# Minibinder mutants against an Hpt domain-containing protein

The target is an Hpt domain-containing protein from Candidatus Kryptonium thompsoni.

Target sequence: MGDIPADEWKKLIKFFIDTAEEKVNQMKKALETKDLKVIQLYAHQLKGSGEAFGFQEITEISELIEQKCILDSCSDDELCKMIQKLSDTIEKFKSRYIN

Starting binder sequence: QHYFFFFPPRLFRALLNAGGFSRRQQRILRRIMREYYEEYRERGLTEEQVRQMRAVMFDYVTIMKDLEGEDFDKALEEMEERLDEVIERQ

This is the structural model for those sequences.
Amino acid sequence: MGDIPADEWKKLIKFFIDTAEEKVNQMKKALETKDLKVIQLYAHQLKGSGEAFGFQEITEISELIEQKCILDSCSDDELCKMIQKLSDTIEKFKSRYIN
Amino acid sequence: QHYFFFFPPRLFRALLNAGGFSRRQQRILRRIMREYYEEYRERGLTEEQVRQMRAVMFDYVTIMKDLEGEDFDKALEEMEERLDEVIERQ
């Protein structure tokens, strides 16, 4: 972001990544009880914030998860794999940001 | 023209989404940001004051995401007091 100083931008990115990790953990927990509404909520939030912070891969995975929850159109196993892919993607970016 | 504020509008919405605020909490926070934007337009805040306002808002957003009920309301009042102090330091 050209308008936000680099040091402030780093704090915003850290906040996004930390909260994204929390949301993915909550999605994993919600899957244990098949609470698709909770998974949908967090996926929706990650899609929106991922787009604004420029994390396209997070946005794309989150949109897919959200759509599958809305349509109730995939098995628990399929949803688990997508949530794990999202978790791995966030961890990849966390490693890069912290480095 | 859309307002420019301490954060670009899309970024502030993304920050609140990242924090997991409810729709009501987001409406409250956006309304407060708009009120201080009006003050900014009237007084012509310095770039340093704008940066300080942004820092205060970010700090309180990070605290408030973990708060509910009365604790949220108290933190909101505290944030407004700090923002007012920044504007008054002029």
């Amino acid at each position: 972001m050209g308008d936000i100083p680099a040091d402030e931008w780093k704090k915003l990115i850290k906040f996004f990544i930390d909260t994204a990790e929390e949301k993915v953990n909550q999605m994993k927990k919600a899957l244990e009880t098949k609470d698709l509404k909770v998974i949908q909520l967090y996926a929706h939030q990650l899609k929106g914030s991922g787009e604004a912070f420029g994390f396209q891969e997070i946005t794309e995975i989150s949109e897919l998860i959200e759509q599958k929850c809305i349509l109730d159109s995939c098995s628990d196993d399929e949803l688990c794999k997508m949530i794990q892919k999202l978790s791995d993607t966030i961890e990849k970016f966390k490693s890069r940001y912290i480095n | 023209q859309h307002y420019f504020f301490f954060f670009p509008p899309r970024l502030f919405r993304a920050l609140l989404n990242a924090g997991g605020f409810s729709r009501r909490q987001q409406r409250i926070l956006r309304r407060i940001m708009r009120e201080y934007y009006e003050e900014y337009r009237e007084r012509g805040l310095t770039e340093e004051q704008v940066r300080q306002m942004r820092a205060v808002m970010f700090d309180y957003v990070t605290i408030m995401k973990d708060l509910e009920g009365e604790d949220f309301d108290k933190a909101l009042e505290e944030m407004e007091e700090r923002l007012d102090e920044v504007i008054e330091r002029q």

All structures and binding outcomes here are computed estimates, and none has been measured.

## A14Q

Predicted binding for the A14Q mutant is far weaker than for the starting design, our baseline. In the binder's first helix, Ala14 rests against target Phe53. With glutamine there, no reliable bound structure emerges, perhaps because the longer, polar side chain has no room.

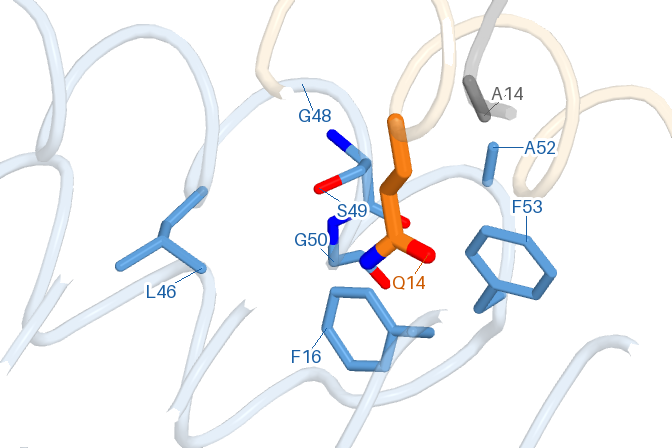
A14Q overlaid on the baseline pose near target Ser49, Ala52 and Phe53, with the old side chain gray, the new one orange and target residues blue. The close-ups each come from a single predicted structure, whose polar contacts are dashed; the text counts only contacts that most of the models share.

## A14G

In the predictions, A14G boosts binding greatly. Where alanine leaned on target Phe53, Gly14 only grazes Ser49, Ala52 and Phe53. Glycine usually costs helix stability, but losing the methyl group may let this helix settle better against the target. The mutant becomes the baseline.

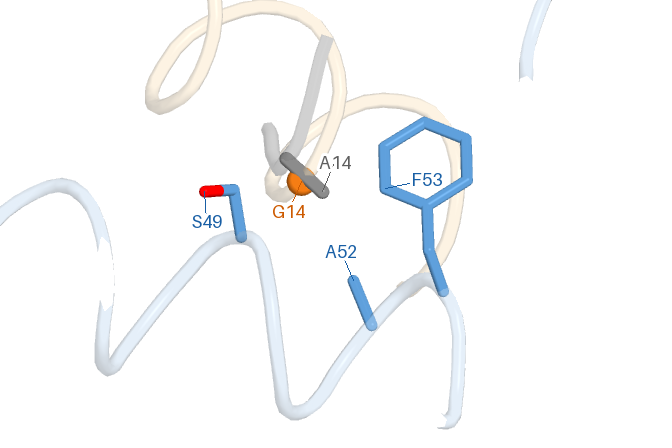
A14G beside target Ser49, Ala52 and Phe53.

## L15A

With L15A, modelled binding drops sharply. Binder Leu15, also in the first helix, lies against target Leu12 and Phe15 in the starting complex, whereas the alanine mutant has no dependable placement. A methyl group is probably too short to cover this hydrophobic patch, so leucine stays.

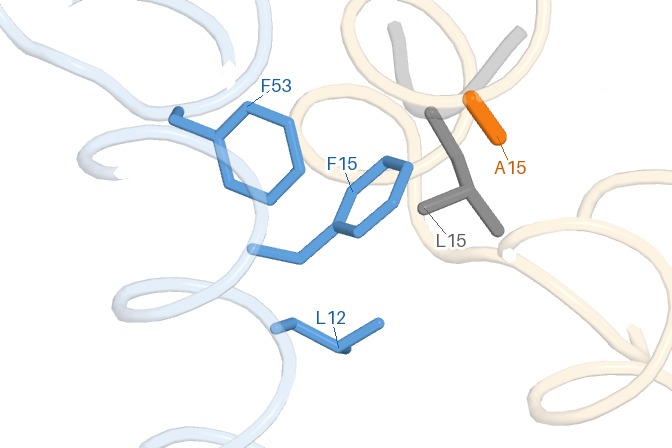
L15A overlaid on the baseline pose, with target Leu12, Phe15 and Phe53.

## F58L

The F58L mutant is predicted to bind more strongly than the baseline. In the binder's third helix, both phenylalanine and leucine contact target Lys11, Leu12 and Phe15. Elsewhere, binder Asn17 loses its backbone hydrogen bond to target Lys23. These contacts do not explain the gain, though a smaller hydrophobic side chain may fit more comfortably. F58L is carried forward.

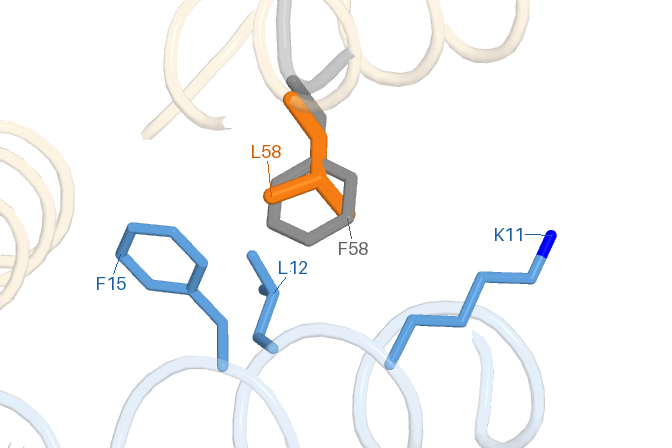
F58L against target Lys11, Leu12 and Phe15.

## G14L and N17H

Together, G14L and N17H appear to compromise predicted binding severely. In the baseline, binder Gly14 skims target Gly48, Ser49, Ala52 and Phe53, while Asn17 touches Ser49. The mutant yields no trustworthy complex. Crowding at position 14 would fit the glutamine result, but the histidine's effect cannot be separated, and both mutations are dropped.

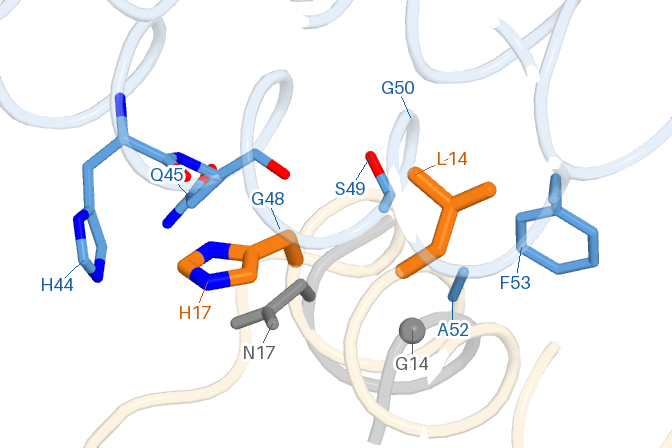
G14L and N17H overlaid on the baseline pose near target Gln45, Gly48, Ser49 and Phe53.

## F4D

Given F4D, computed binding stays about level. Binder Phe4 sits in the N-terminal loop without lasting target contact, and aspartate makes none either. That probably explains why trading an aromatic ring for a negative charge matters so little. The baseline is unchanged.

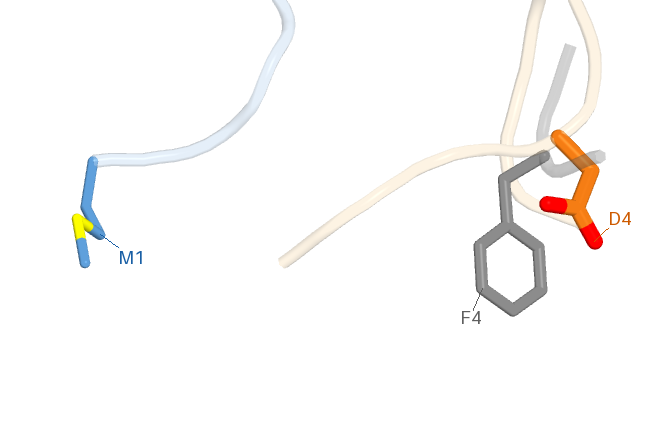
F4D near target Met1.

## G14V

Predicted binding strength for G14V falls far below the baseline. Valine replaces the glycine that brushes target residues from Gly48 to Phe53, and the binder no longer docks convincingly. Since this hydrophobic side chain fares as poorly as polar glutamine, size is the likelier problem. Gly14 stays.

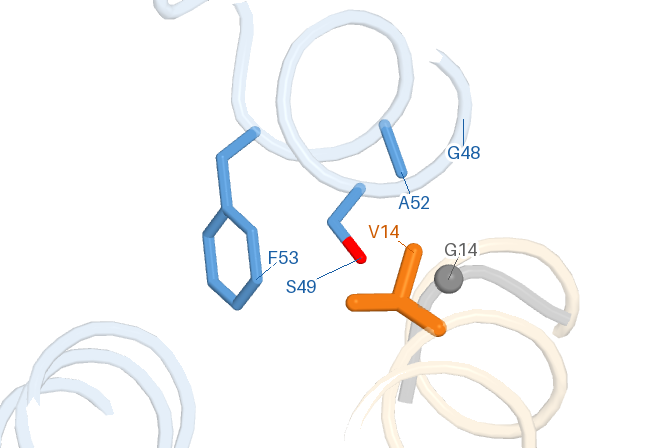
G14V facing target Gly48, Ser49, Ala52 and Phe53.

## L15W

L15W weakens binding greatly in the model. Binder Leu15 contacts target Phe15 in the baseline, but with tryptophan the binding arrangement is uncertain. Taken with L15A, this suggests a space suited to a medium-sized side chain, which alanine underfills and tryptophan overfills. Leucine is retained.

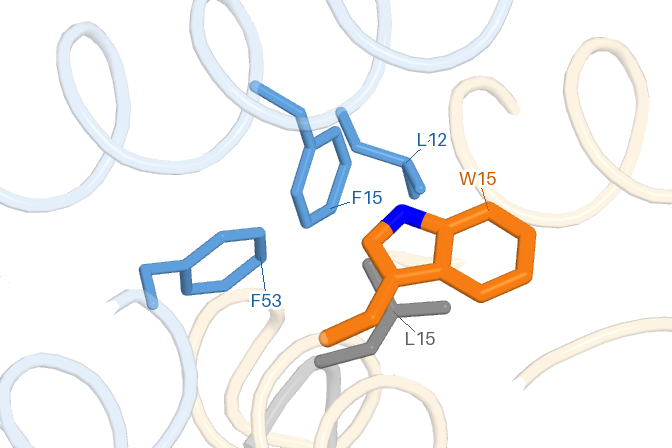
L15W beside target Leu12, Phe15 and Phe53.

## V61I

With V61I, expected binding holds roughly steady. Both side chains reach from the binder's third helix to target Phe15, so the extra carbon seems tolerated. Binder Leu15 picks up target Leu12, and binder Arg51 picks up target Glu8, without evident benefit. The baseline keeps valine.

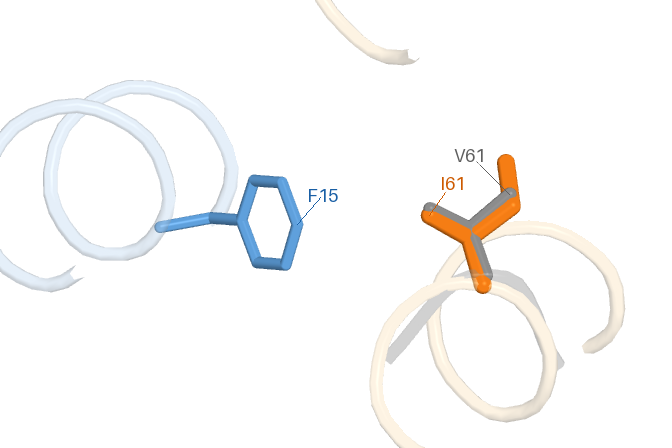
V61I against target Phe15.

## R10K and N17L

The mutant combining R10K and N17L is predicted to bind more strongly than the baseline. In the binder's first helix, Arg10 only brushes target Glu51 and Ala52, whereas Lys10 settles against Glu51. Leu17 exchanges asparagine's contact with target Ser49 for Gln45 and Gly48, and its backbone regains the hydrogen bond to Lys23. Binder Pro8 also gains target Met1, while binder Ala18 loses target Phe16.

Leucine may cover this stretch of target helix better, but neither mutation is tested alone, so the gain belongs to the pair. Both enter the baseline.

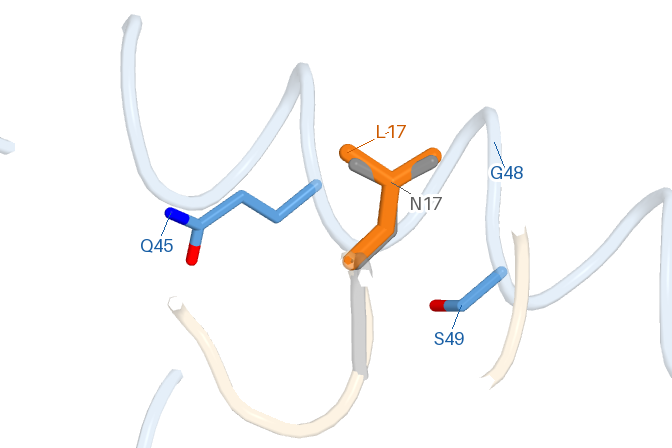
N17L beside target Gln45, Gly48 and Ser49.

## P8E and L11I

In the calculations, P8E with L11I appears neutral for binding. Glu8, in the binder's N-terminal loop, gives up proline's contact with target Met1. In the first helix, Ile11 keeps target Trp9 but loses leucine's contact with Phe53. The lost contacts seem dispensable, although offsetting effects are possible. Neither mutation is adopted.

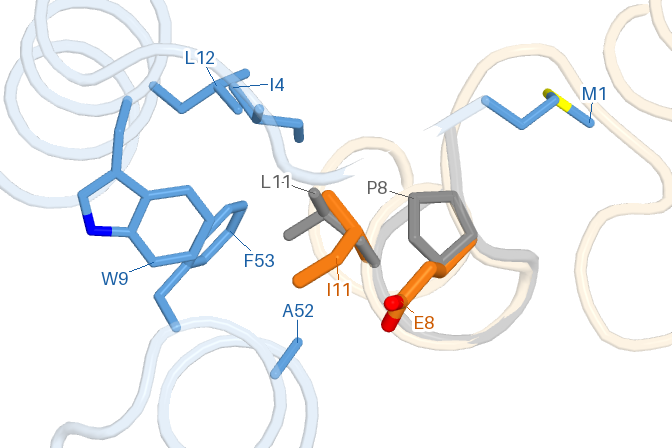
P8E and L11I with target Met1, Trp9 and Phe53.

## R54Y and L58A

With R54Y and L58A, both in the binder's third helix, predicted binding drops. Arg54 contacts target Ile4 and forms a salt bridge with Glu8. Tyrosine touches Ile4, Pro5 and Glu8 but cannot supply the charge pairing. Ala58 keeps target Lys11 and Leu12 while falling short of Phe15.

Elsewhere, binder Phe7 and Pro8 lose target Leu12 and Met1, while binder Leu15 and Ala18 gain target Leu12 and Phe16. The lost salt bridge, the reduced hydrophobic cover or both could be responsible. The baseline stands.

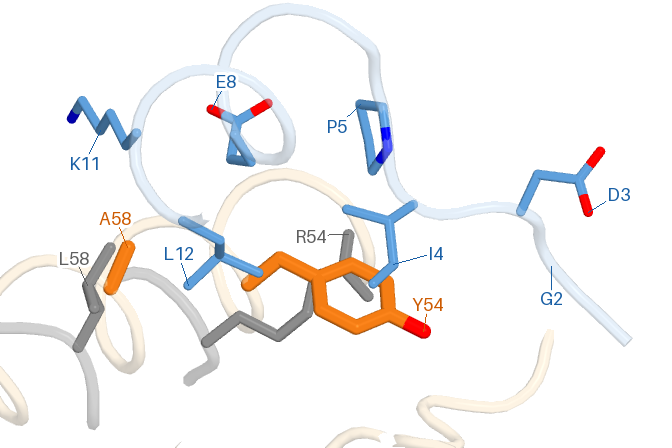
R54Y and L58A near target Ile4, Pro5, Glu8, Lys11 and Leu12.

## K10E

Computed binding strength for K10E seems level with the baseline. Binder Lys10 lies against target Glu51, whereas glutamate merely grazes Ala52, and binder Pro8 loses target Met1. Reversing the charge beside an acidic residue costs little, which suggests that attraction to Glu51 is not essential. Lysine remains.

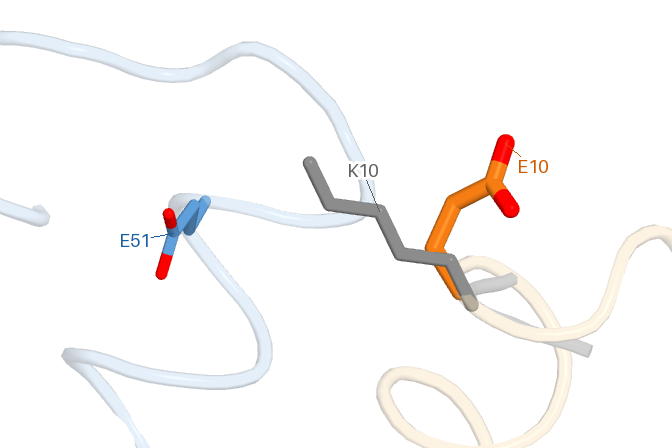
K10E near target Glu51.

## L15Y and A18D

Together, L15Y and A18D are predicted to impair binding severely. Binder Leu15 contacts target Phe15 and Phe53. A helical turn later, Ala18 touches target Phe15, with backbone hydrogen bonds to Thr19 and Lys23. The mutant gives no credible bound structure. Tyrosine may be too bulky, like tryptophan, and aspartate may force a charge into a snug site, but their effects are not separated. Both are discarded.

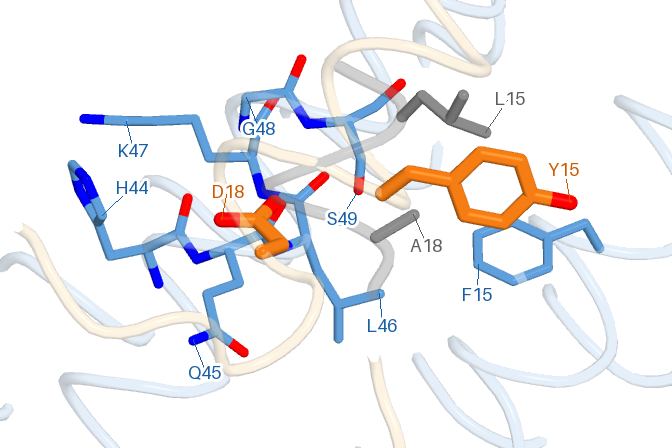
L15Y and A18D overlaid on the baseline pose near target Phe15, Gln45 and Ser49.

## L17I

Given L17I, modelled binding stays about the same. Isoleucine keeps target Gln45 and Gly48 and adds Ser49, but lacks the backbone hydrogen bond to Lys23. Binder Leu15 also gains target Leu12. Either branched hydrophobic side chain seems to suit this surface, and the baseline keeps leucine.

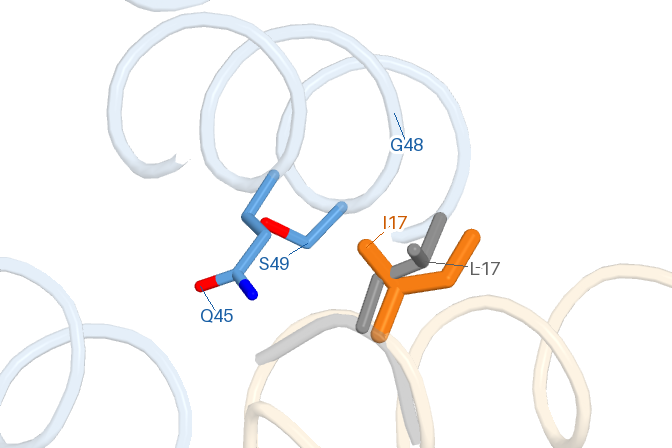
L17I beside target Gln45, Gly48 and Ser49.

## E35R

The E35R mutant is expected to bind about as well as the baseline. Position 35 lies in the binder's second helix, where neither glutamate nor arginine makes persistent target contact. The charge reversal is probably too remote to matter, and it is not kept.

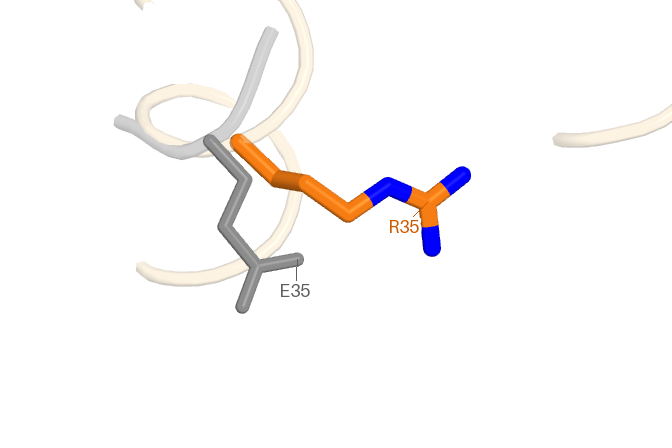
E35R, with no target residue close enough to draw.

## K65S

In the predictions, K65S compromises binding. From the binder's third helix, Lys65 lies along target Phe15 and Thr19 and forms a salt bridge with Glu22. Short, uncharged serine keeps only Phe15. Binder Leu58 and Val61 also lose target Phe15, and binder Phe7 loses target Leu12, although binder Ala18 gains target Phe16. Lysine's reach and charge may help seat the whole helix, and it stays.

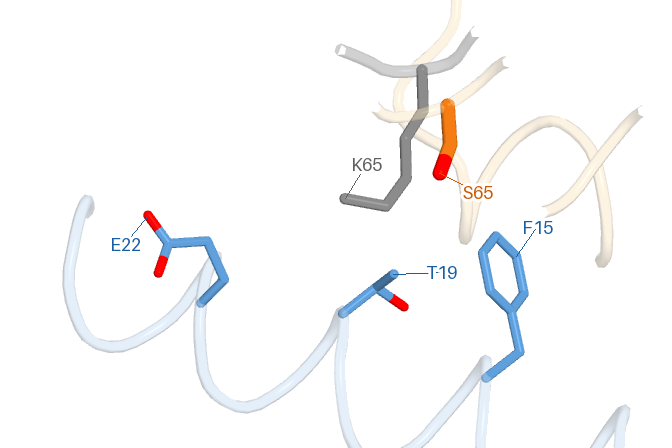
K65S with target Phe15, Thr19 and Glu22.

## K65P

With K65P, computed binding drops. Like serine, proline retains target Phe15 but loses Thr19 and the Glu22 salt bridge, and the same contacts from binder Phe7, Leu58 and Val61 disappear. Binder Leu58 now touches target Glu8, and binder Asp59 forms a salt bridge with target Lys11, but these do not compensate. Proline may strain the helix, though the shared loss of lysine is the simpler explanation for both mutants. The baseline is unchanged.

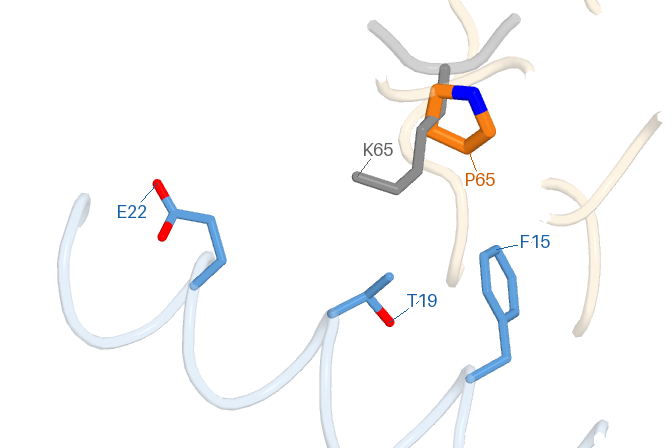
K65P with target Phe15, Thr19 and Glu22.

## The final design

The best design overall carries A14G, F58L, R10K and N17L. It is predicted to bind far more strongly than the starting design, with a confidently modelled interface.

Final binder sequence: QHYFFFFPPKLFRGLLLAGGFSRRQQRILRRIMREYYEEYRERGLTEEQVRQMRAVMLDYVTIMKDLEGEDFDKALEEMEERLDEVIERQ

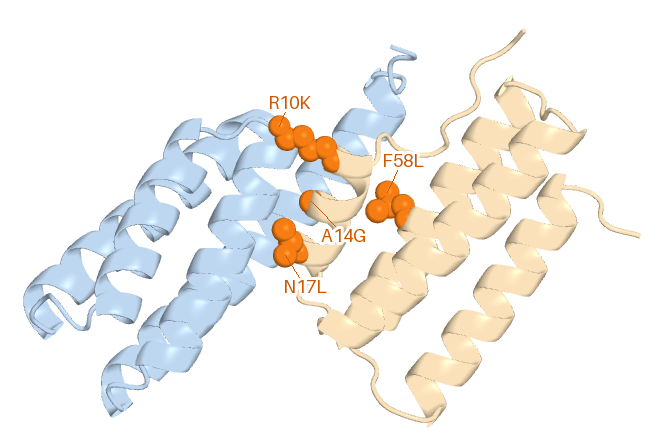
The final complex, with the target pale blue, the binder pale orange and the side chains that differ from the start as orange spheres.

## What this target wants from a binder

The predictions favor a binder whose first and third helices gather around target Phe15, using Leu15, Ala18, Leu58, Val61 and Thr62. Binder Phe7 and Leu11 extend the hydrophobic contact to target Leu12, Trp9 and Phe53. Medium-sized aliphatic side chains seem to suit this surface: leucine at binder position 15, leucine over phenylalanine at 58, and valine or isoleucine at 61. Leucine and isoleucine also serve similarly at 17, facing target Gln45 and Gly48.

Binder position 14 is best left as glycine, apparently because the target surface around Ser49, Ala52 and Phe53 leaves little room. Ala18 is worth retaining where the backbone hydrogen-bonds to target Thr19 and Lys23, though it is never varied alone.

Long, positively charged side chains are favored opposite the acidic residues flanking the hydrophobic patch. The clearer case is binder Lys65 with target Glu22, while binder Arg54 with target Glu8 has support only from a double mutant. Binder positions 4, 10 and 35 tolerate changes in charge with little predicted effect.

The predictions argue against adding bulk at position 14, placing alanine or a large aromatic ring at 15, removing the lysine at 65, and giving up Arg54 and Leu58 together.